Side-chain substitutions in a minibinder against an Aurunvirus virion structural protein

Target sequence: MSIYPVNKFKSSIHPAISISASSPTVIWDDAEVDGVNSYGLVTSLICSNKTSTPRKYSLILEKNTTSGTNSAFLLYEVTIPANTAFEVIQGNKFVLKDGDRLKAYSDAVAGTTAGVVDVTISYVVHIPPSA

Starting binder sequence: GEFPAASFNFLRELRELAREAGLDVDLNDFLDFLIEKNAELKARLGTPEAVQEFMRENQAEIVREFLRRVRRRRRRQ

The predicted pose of the binder on its target:
């Protein structure tokens, strides 16, 4: 419990994300973002393609609503050029709240089932003072 | 040959169209709008694949629909 707001700088690395649209990798779900006034401010979301051919990448936002868990694609089959990284967040404040999850997946190199896109997400968790 | 079918990127589309319209928008409102829109489309179109195809084909129009709502709210109050 804190009588002052707390800001924590965090990052997580998700190597070889899922190649399955039906079972995407959860790249953000932070238990410290709990309650209506806590949030995660995403400062960087970098997707890197470590193969010699272009790869497609998809990013899903999932929210819990009063009618259940709903999702929408933020990015769908966006191309990351060969041997390079793509920064998803450019200038906008991307805020995640309690009950939100980010999920991602990519395509695969033909003839393989191994994931080939790595995702790094950097963010700040804001925790308001408790009673 | 040809490139694969066009992708969509709502974060870029919002940034570009909001800037073009001179509107300062709350990204969280847009994210809530997208979740609602996806649920509406799923109810109407029946499958996730149909929803994704609709989103791909209409991404700018979907963002413009959001921006029209933002513009209307500012004019009313």
């Amino acid at each position: 419990m804190s009588i002052y707001p707390v800001n924590k700088f965090k990052s997580s690395i998700h190597p070889a994300i899922s190649i399955s649209a039906s079972s995407p990798t959860v790249i953000w779900d932070d238990a410290e973002v709990d309650g209506v006034n806590s949030y995660g401010l995403v400062t960087s979301l970098i997707c890197s393609n470590k193969t010699s051919t272009p790869r497609k990448y998809s990013l899903i936002l999932e929210k819990n609503t009063t009618s259940g868990t709903n999702s929408a694609f933020l990015l769908y089959e966006v191309t990351i050029p060969a041997n390079t990284a793509f920064e998803v967040i450019q200038g906008n404040k991307f805020v995640l709240k309690d009950g939100d999850r980010l999920k991602a997946y990519s395509d695969a190199v033909a003839g393989t089932t191994a994931g080939v896109v790595d995702v790094t997400i950097s963010y700040v968790v804001h925790i308001p003072p408790s009673a | 040959g040809e490139f694969p079918a066009a992708s969509f990127n709502f974060l870029r589309e919002l940034r570009e169209l909001a800037r073009e319209a001179g509107l300062d928008v709350d990204l969280n409102d847009f994210l809530d709008f997208l979740i609602e829109k996806n649920a509406e489309l799923k109810a109407r179109l029946g499958t996730p694949e149909a929803v994704q195809e609709f989103m791909r084909e209409n991404q700018a129009e979907i963002v413009r629909e959001f921006l029209r709502r933002v513009r209307r709210r500012r004019r009313r109050q």

The target is a virion structural protein from Aurunvirus, or possibly one domain of it, and the binder has 77 residues. The site consists mainly of target strands bearing Leu61, Lys63, Asn70 through Val78, Phe94 and Val95, with a loop around Gln90 and Asn92. All structures and binding effects here are computed rather than measured, and they may be mistaken.

In the starting complex, binder Phe8 and Phe10 form backbone hydrogen bonds with target Tyr76 and Leu74, respectively. The binder's second helix lays Leu27, Leu31 and Ile35 across the strands, and its Asp32 forms a salt bridge with target Lys63. From the third helix, Gln52 reaches target Phe73 and Tyr76. Every substitution is made in the binder, and each mutant is compared with its parent, the best design up to that point.

The first mutant changes Phe8 to Ile, and predicted affinity falls sharply. In the parent, this loop residue lies against target Phe73 and Tyr76. The mutant cannot be placed on the target with confidence, so its contacts are unknown. Plausibly, this interface depends on the broad ring to cover those aromatic side chains.

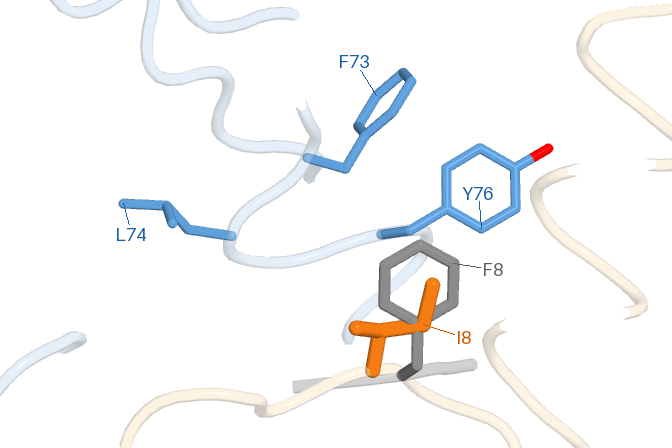
Phe8 to Ile near target Phe73, Leu74 and Tyr76, with the old side chain gray, the new one orange and target residues blue. Each close-up shows one of several predicted models, with close polar atoms joined by dashes; a bond that most other predictions lack is treated as absent in the text.

Phe8 to Leu is expected to reduce affinity greatly. Again no reliable complex emerges. Leucine branches farther from the backbone than isoleucine does, so the shared problem in this parent seems to be loss of the ring.

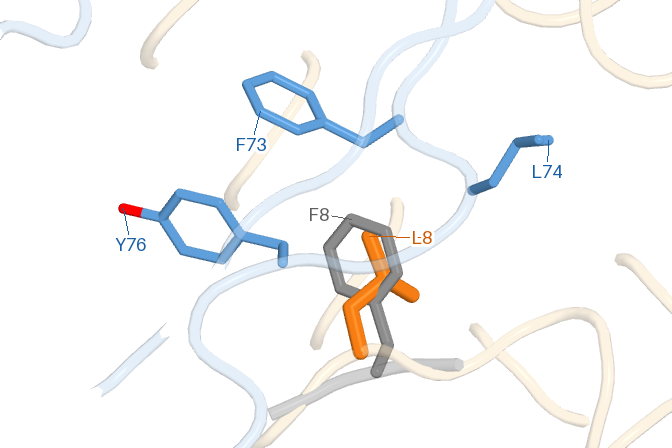
Phe8 to Leu beside target Phe73, Leu74 and Tyr76.

With Phe10 to Leu and Leu31 to Arg together, predicted affinity drops steeply, and the binding geometry is uncertain. The parent's Phe10 binds through its backbone, while Leu31 sits against target Leu61, Leu74 and Phe94. A charge on that hydrophobic patch would probably be costly, although the two effects cannot be separated.

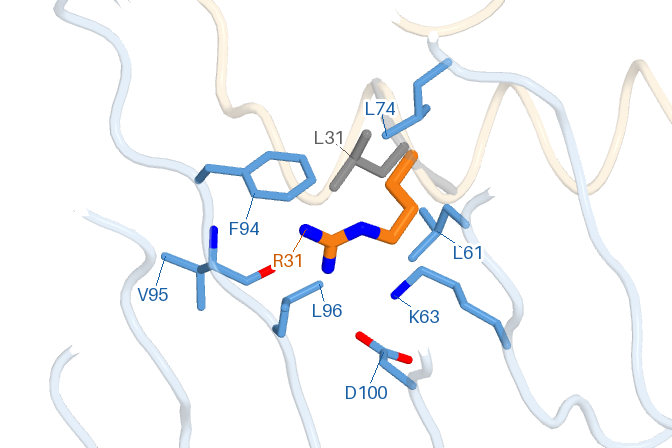
Leu31 to Arg, overlaid on the parent's pose, near target Leu61, Lys63, Leu74 and Phe94.

Gln52 to Leu is expected to enhance affinity greatly. Leucine touches the same target residues as glutamine, Phe73 and Tyr76, and binder Leu34 gains contact with target Ala72. The likely explanation is chemical: a nonpolar side chain suits these rings better than an amide, which must give up water to lie against them. This mutant becomes the parent.

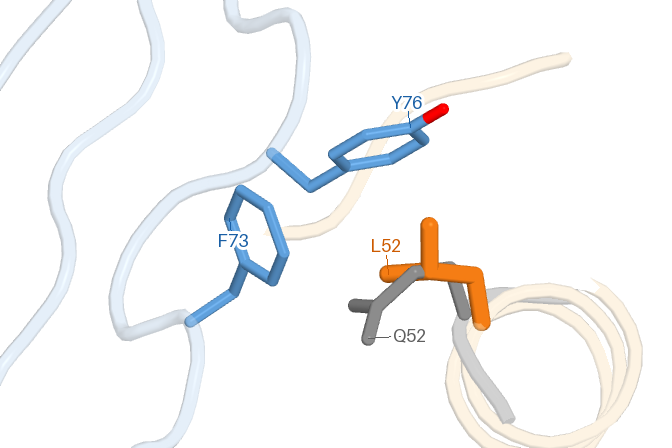
Gln52 to Leu against target Phe73 and Tyr76.

Combining Phe8 to Ile with Ile35 to Val leaves predicted affinity about the same. Ile8 loses target Phe73 but retains its packing and backbone bond with Tyr76. On the second helix, the shorter Val35 gives up target Ala72 while still meeting Leu61, Lys63, Asn70 and Ser71. The parent stays, but notice that Ile8 is now tolerated, perhaps because Leu52 covers Phe73 well enough.

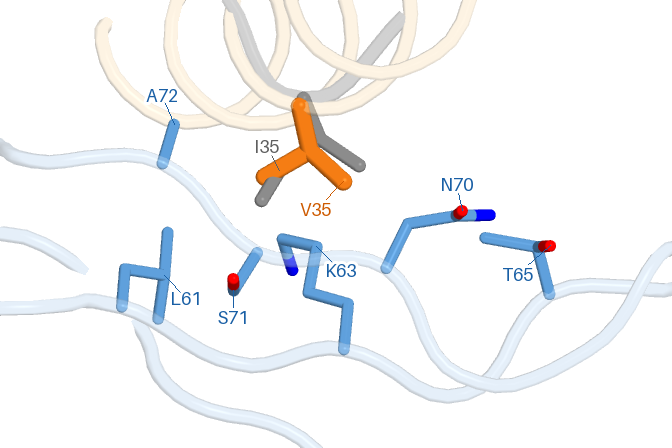
Ile35 to Val among target Leu61, Lys63, Asn70, Ser71 and Ala72.

The next mutant pairs Pro4 to Glu with Phe8 to Ile, and predicted affinity hardly moves. Position 4, in the opening loop, has no lasting target contact with either side chain. Ile8 again holds target Tyr76 without Phe73. Binder Arg56 gains Tyr76, while Leu11 and Arg15 lose target Leu75 and Gln90, so the shifts may offset one another. Neither substitution is kept.

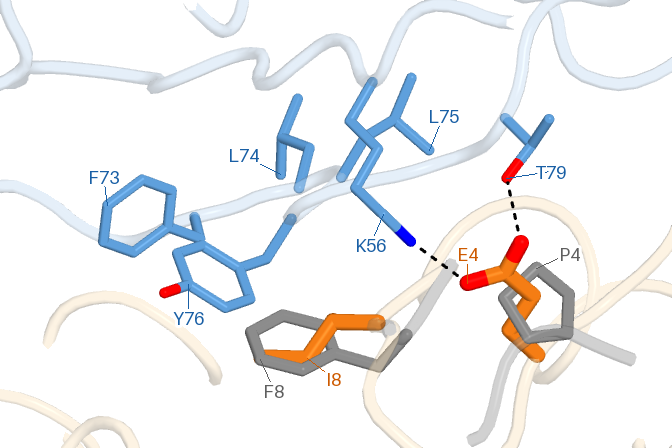
Phe8 to Ile and Pro4 to Glu, with target Lys56, Phe73, Tyr76 and Thr79.

Pro4 to Glu with Ser7 to Ala is expected to reduce affinity. Glu4 remains free of the target, and Ala7 touches target Glu77 as serine did. The contacts do not explain the decline, and the pair is set aside.

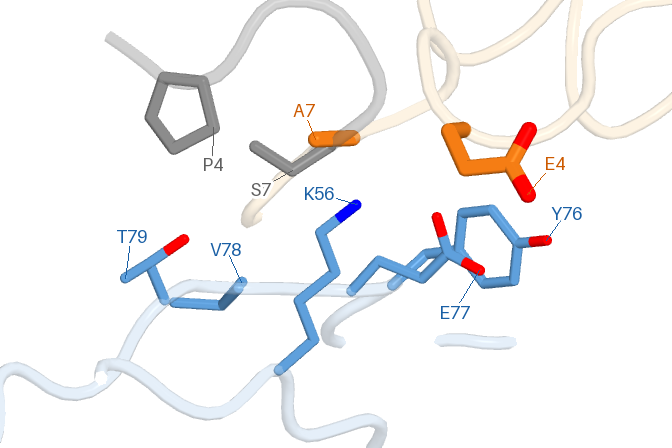
Ser7 to Ala and Pro4 to Glu, with target Lys56 and Tyr76 through Thr79.

When Phe8 to Ile accompanies Leu27 to Met, predicted affinity rises. Ile8 once more keeps target Tyr76 and loses Phe73, and binder Leu34 and Ile35 lose target Ala72. On the second helix, Leu27 touched only target Phe94 in this parent, whereas Met27 also reaches Asn92 and Lys93. Its longer, flexible chain may fit the edge of that loop better, but methionine is not tested alone, so the gain belongs to the pair. Both substitutions join Leu52 in the new parent.

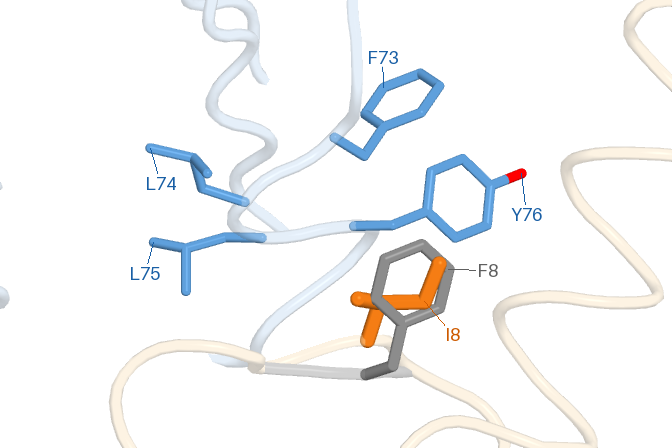
Phe8 to Ile beside the target segment from Phe73 to Tyr76.

Ile35 to Val, made alone, has little effect on predicted affinity. Valine keeps target Leu61, Lys63 and Asn70 but loses Ser71, while binder Leu34 and Ala39 pick up target Ala72 and Asn70. The extra carbon of isoleucine appears dispensable, though nothing is gained by removing it, and Ile35 remains.

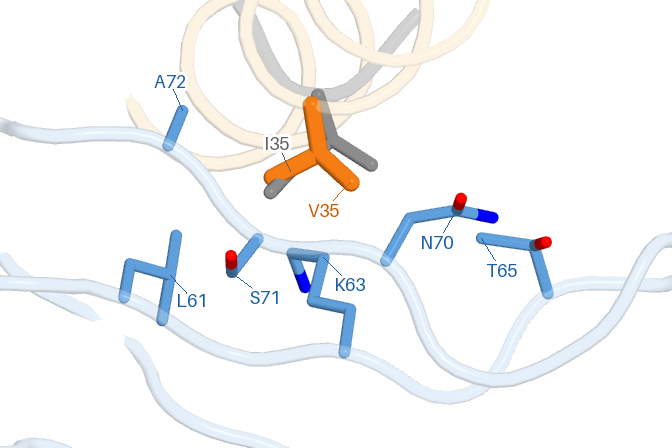
Ile35 to Val, with target Leu61, Lys63, Asn70 and Ser71.

Predicted affinity is essentially unchanged by Ser7 to Ala. Serine rested on target Val78, whereas alanine packs against Tyr76 and forms a backbone hydrogen bond with it. Binder Phe3 and Pro4 gain contacts, but Leu11 loses target Leu75, and the hydrogen bonds from Arg15 to target Gln90 and from Asn28 to target Val95 disappear. This looks like an even trade, and Ser7 stays.

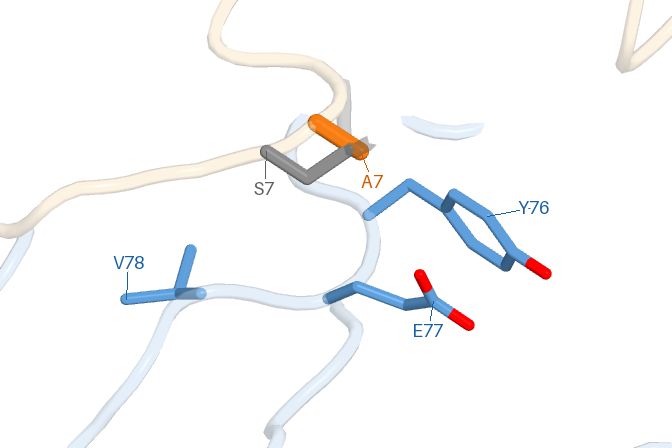
Ser7 to Ala near target Tyr76, Glu77 and Val78.

Phe10 to Met with Leu31 to Ile is expected to reduce affinity substantially. Met10 preserves the backbone bond to target Leu74. Ile31 keeps target Leu61 and Phe94 but no longer touches Leu74, and binder Ile35 loses Leu61. Branching close to the backbone may leave the hydrophobic patch poorly filled. Alternatively, the Phe10 ring may matter to the binder's own fold.

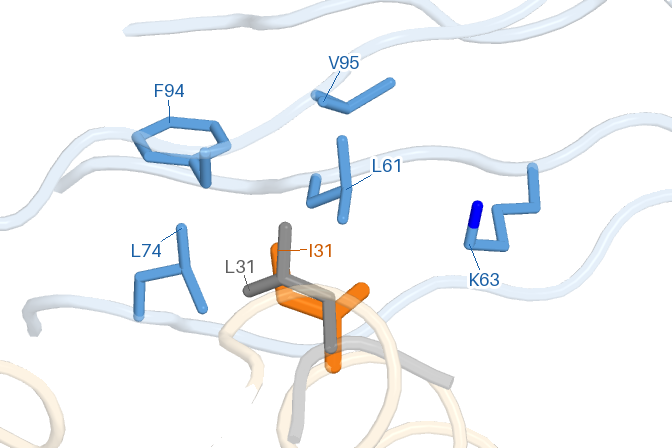
Leu31 to Ile facing target Leu61, Leu74 and Phe94.

For Ser7 to Arg with Leu11 to Gln, predicted affinity falls a long way. Arg7 exchanges target Val78 for a salt bridge with Glu77, along with packing and a backbone bond at Tyr76. On the first helix, Gln11 leaves target Leu75, touches Phe94 and hydrogen-bonds to the backbone of Val88 and Gln90, while binder Arg15 loses its bond to Gln90. New polar bonds must repay the cost of shedding water, and these may not make up for losing the leucine. Either substitution could be responsible.

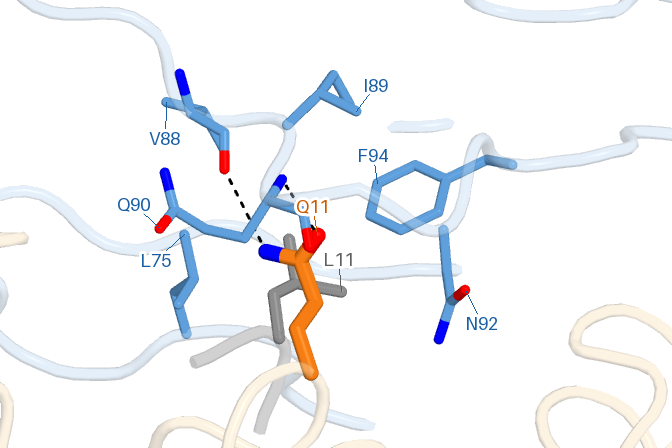
Leu11 to Gln among target Leu75, Val88, Gln90 and Phe94.

Leu31 to Phe is expected to leave affinity much as it is. The ring retains target Leu61, Leu74 and Phe94 and extends to Leu96. The patch apparently has room for a larger hydrophobic group without rewarding it, so the parent keeps leucine.

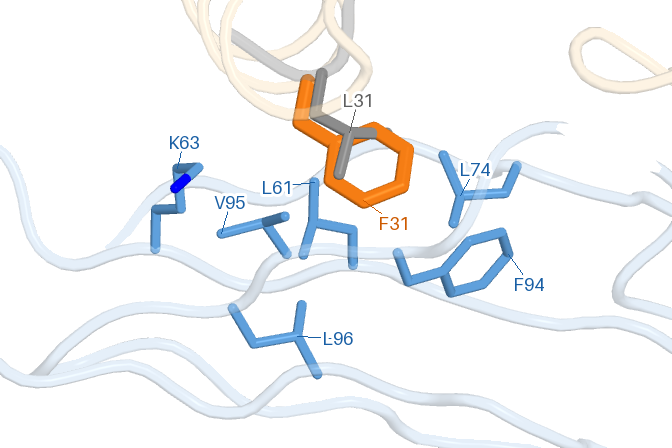
Leu31 to Phe against target Leu61, Leu74, Phe94 and Leu96.

Ile8 to Val together with Leu34 to Phe lowers predicted affinity sharply. Val8 holds target Tyr76 as isoleucine did. Leu34, on the second helix, only grazed target Ala72 and Leu74, whereas Phe34 lies against both and against Phe73. However, binder Arg15 and Asn28 lose their hydrogen bonds to the target. The added bulk might shift the helices, though valine may also contribute.

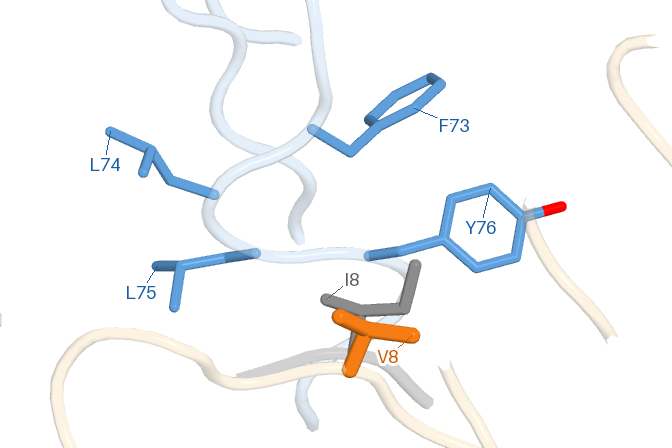
Ile8 to Val beside target Phe73, Leu74, Leu75 and Tyr76.

A mutant carrying Ile8 to Leu and Leu52 to Phe shows a large fall in predicted affinity. Leu8 keeps target Tyr76 and regains Phe73, and Phe52 meets the same rings as Leu52. No lost contact accounts for the result. Since both positions address the same aromatic pair, crowding is one possibility.

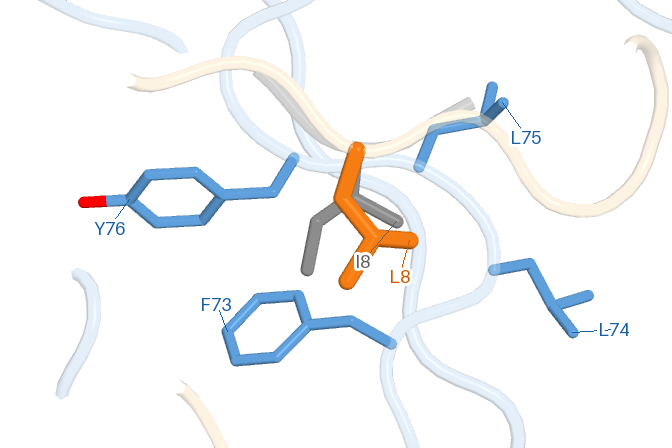
Ile8 to Leu near target Phe73 and Tyr76.

Ile8 to Val with Arg56 to Tyr is expected to reduce affinity. Val8 again retains target Tyr76. Arg56, on the third helix, only brushed that residue, and tyrosine makes no persistent target contact. Binder Asn28 loses its bond to the backbone of target Val95, as in the other Val8 mutant. That recurrence casts suspicion on valine without isolating its effect, and the parent is retained.

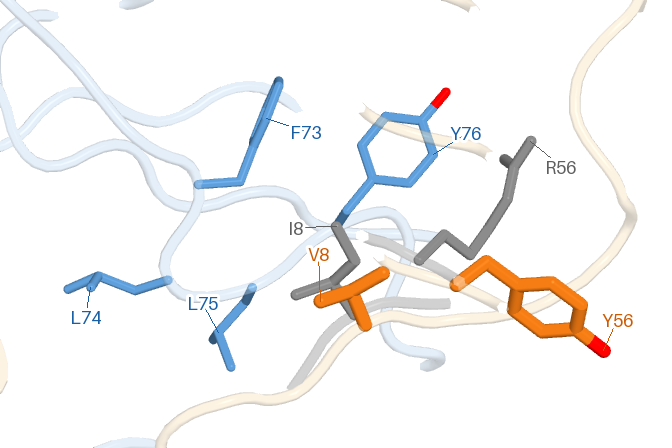
Ile8 to Val and Arg56 to Tyr, with target Phe73 through Tyr76.

The best design therefore carries Phe8 to Ile, Leu27 to Met and Gln52 to Leu. Its predicted affinity is far higher than that of the starting binder, and its interface is modelled with confidence.

Final binder sequence: GEFPAASINFLRELRELAREAGLDVDMNDFLDFLIEKNAELKARLGTPEAVLEFMRENQAEIVREFLRRVRRRRRRQ

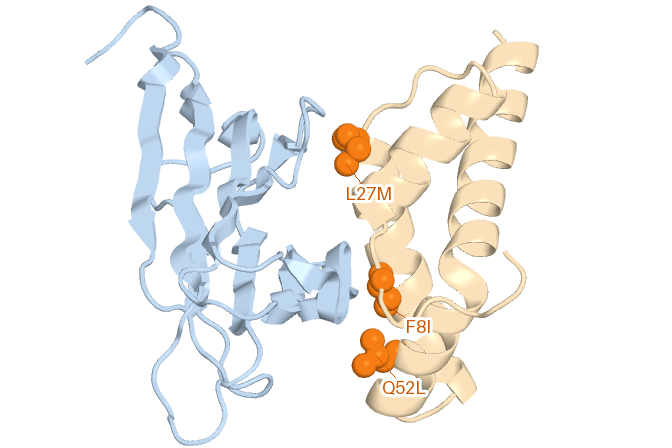
The final complex, with the target pale blue, the binder pale orange and the substituted side chains shown as orange spheres.

For this target, the predictions favor backbone pairing from binder positions 8 and 10 to target Tyr76 and Leu74, surrounded by well-fitted hydrophobic side chains. The clearest preference is for leucine at 52, against target Phe73 and Tyr76. With that in place, isoleucine serves at 8 and is favored in combination with methionine at 27, beside target Asn92 through Phe94. Position 31 accepts leucine or phenylalanine over target Leu61, Leu74 and Phe94, position 35 accepts isoleucine or valine, and Leu11 covers target Leu75. Around this core, binder Asp32 pairs with target Lys63, and Arg15 and Asn28 hydrogen-bond to target Gln90 and Val95.

The predictions argue against removing the ring at 8 while position 52 is still glutamine. With less certainty, because these changes come only in pairs, they also disfavor replacing Phe10, arginine or isoleucine at 31, glutamine at 11 alongside arginine at 7, valine at 8, and phenylalanine at 34 or 52. Additional contacts do not by themselves raise predicted affinity at this site.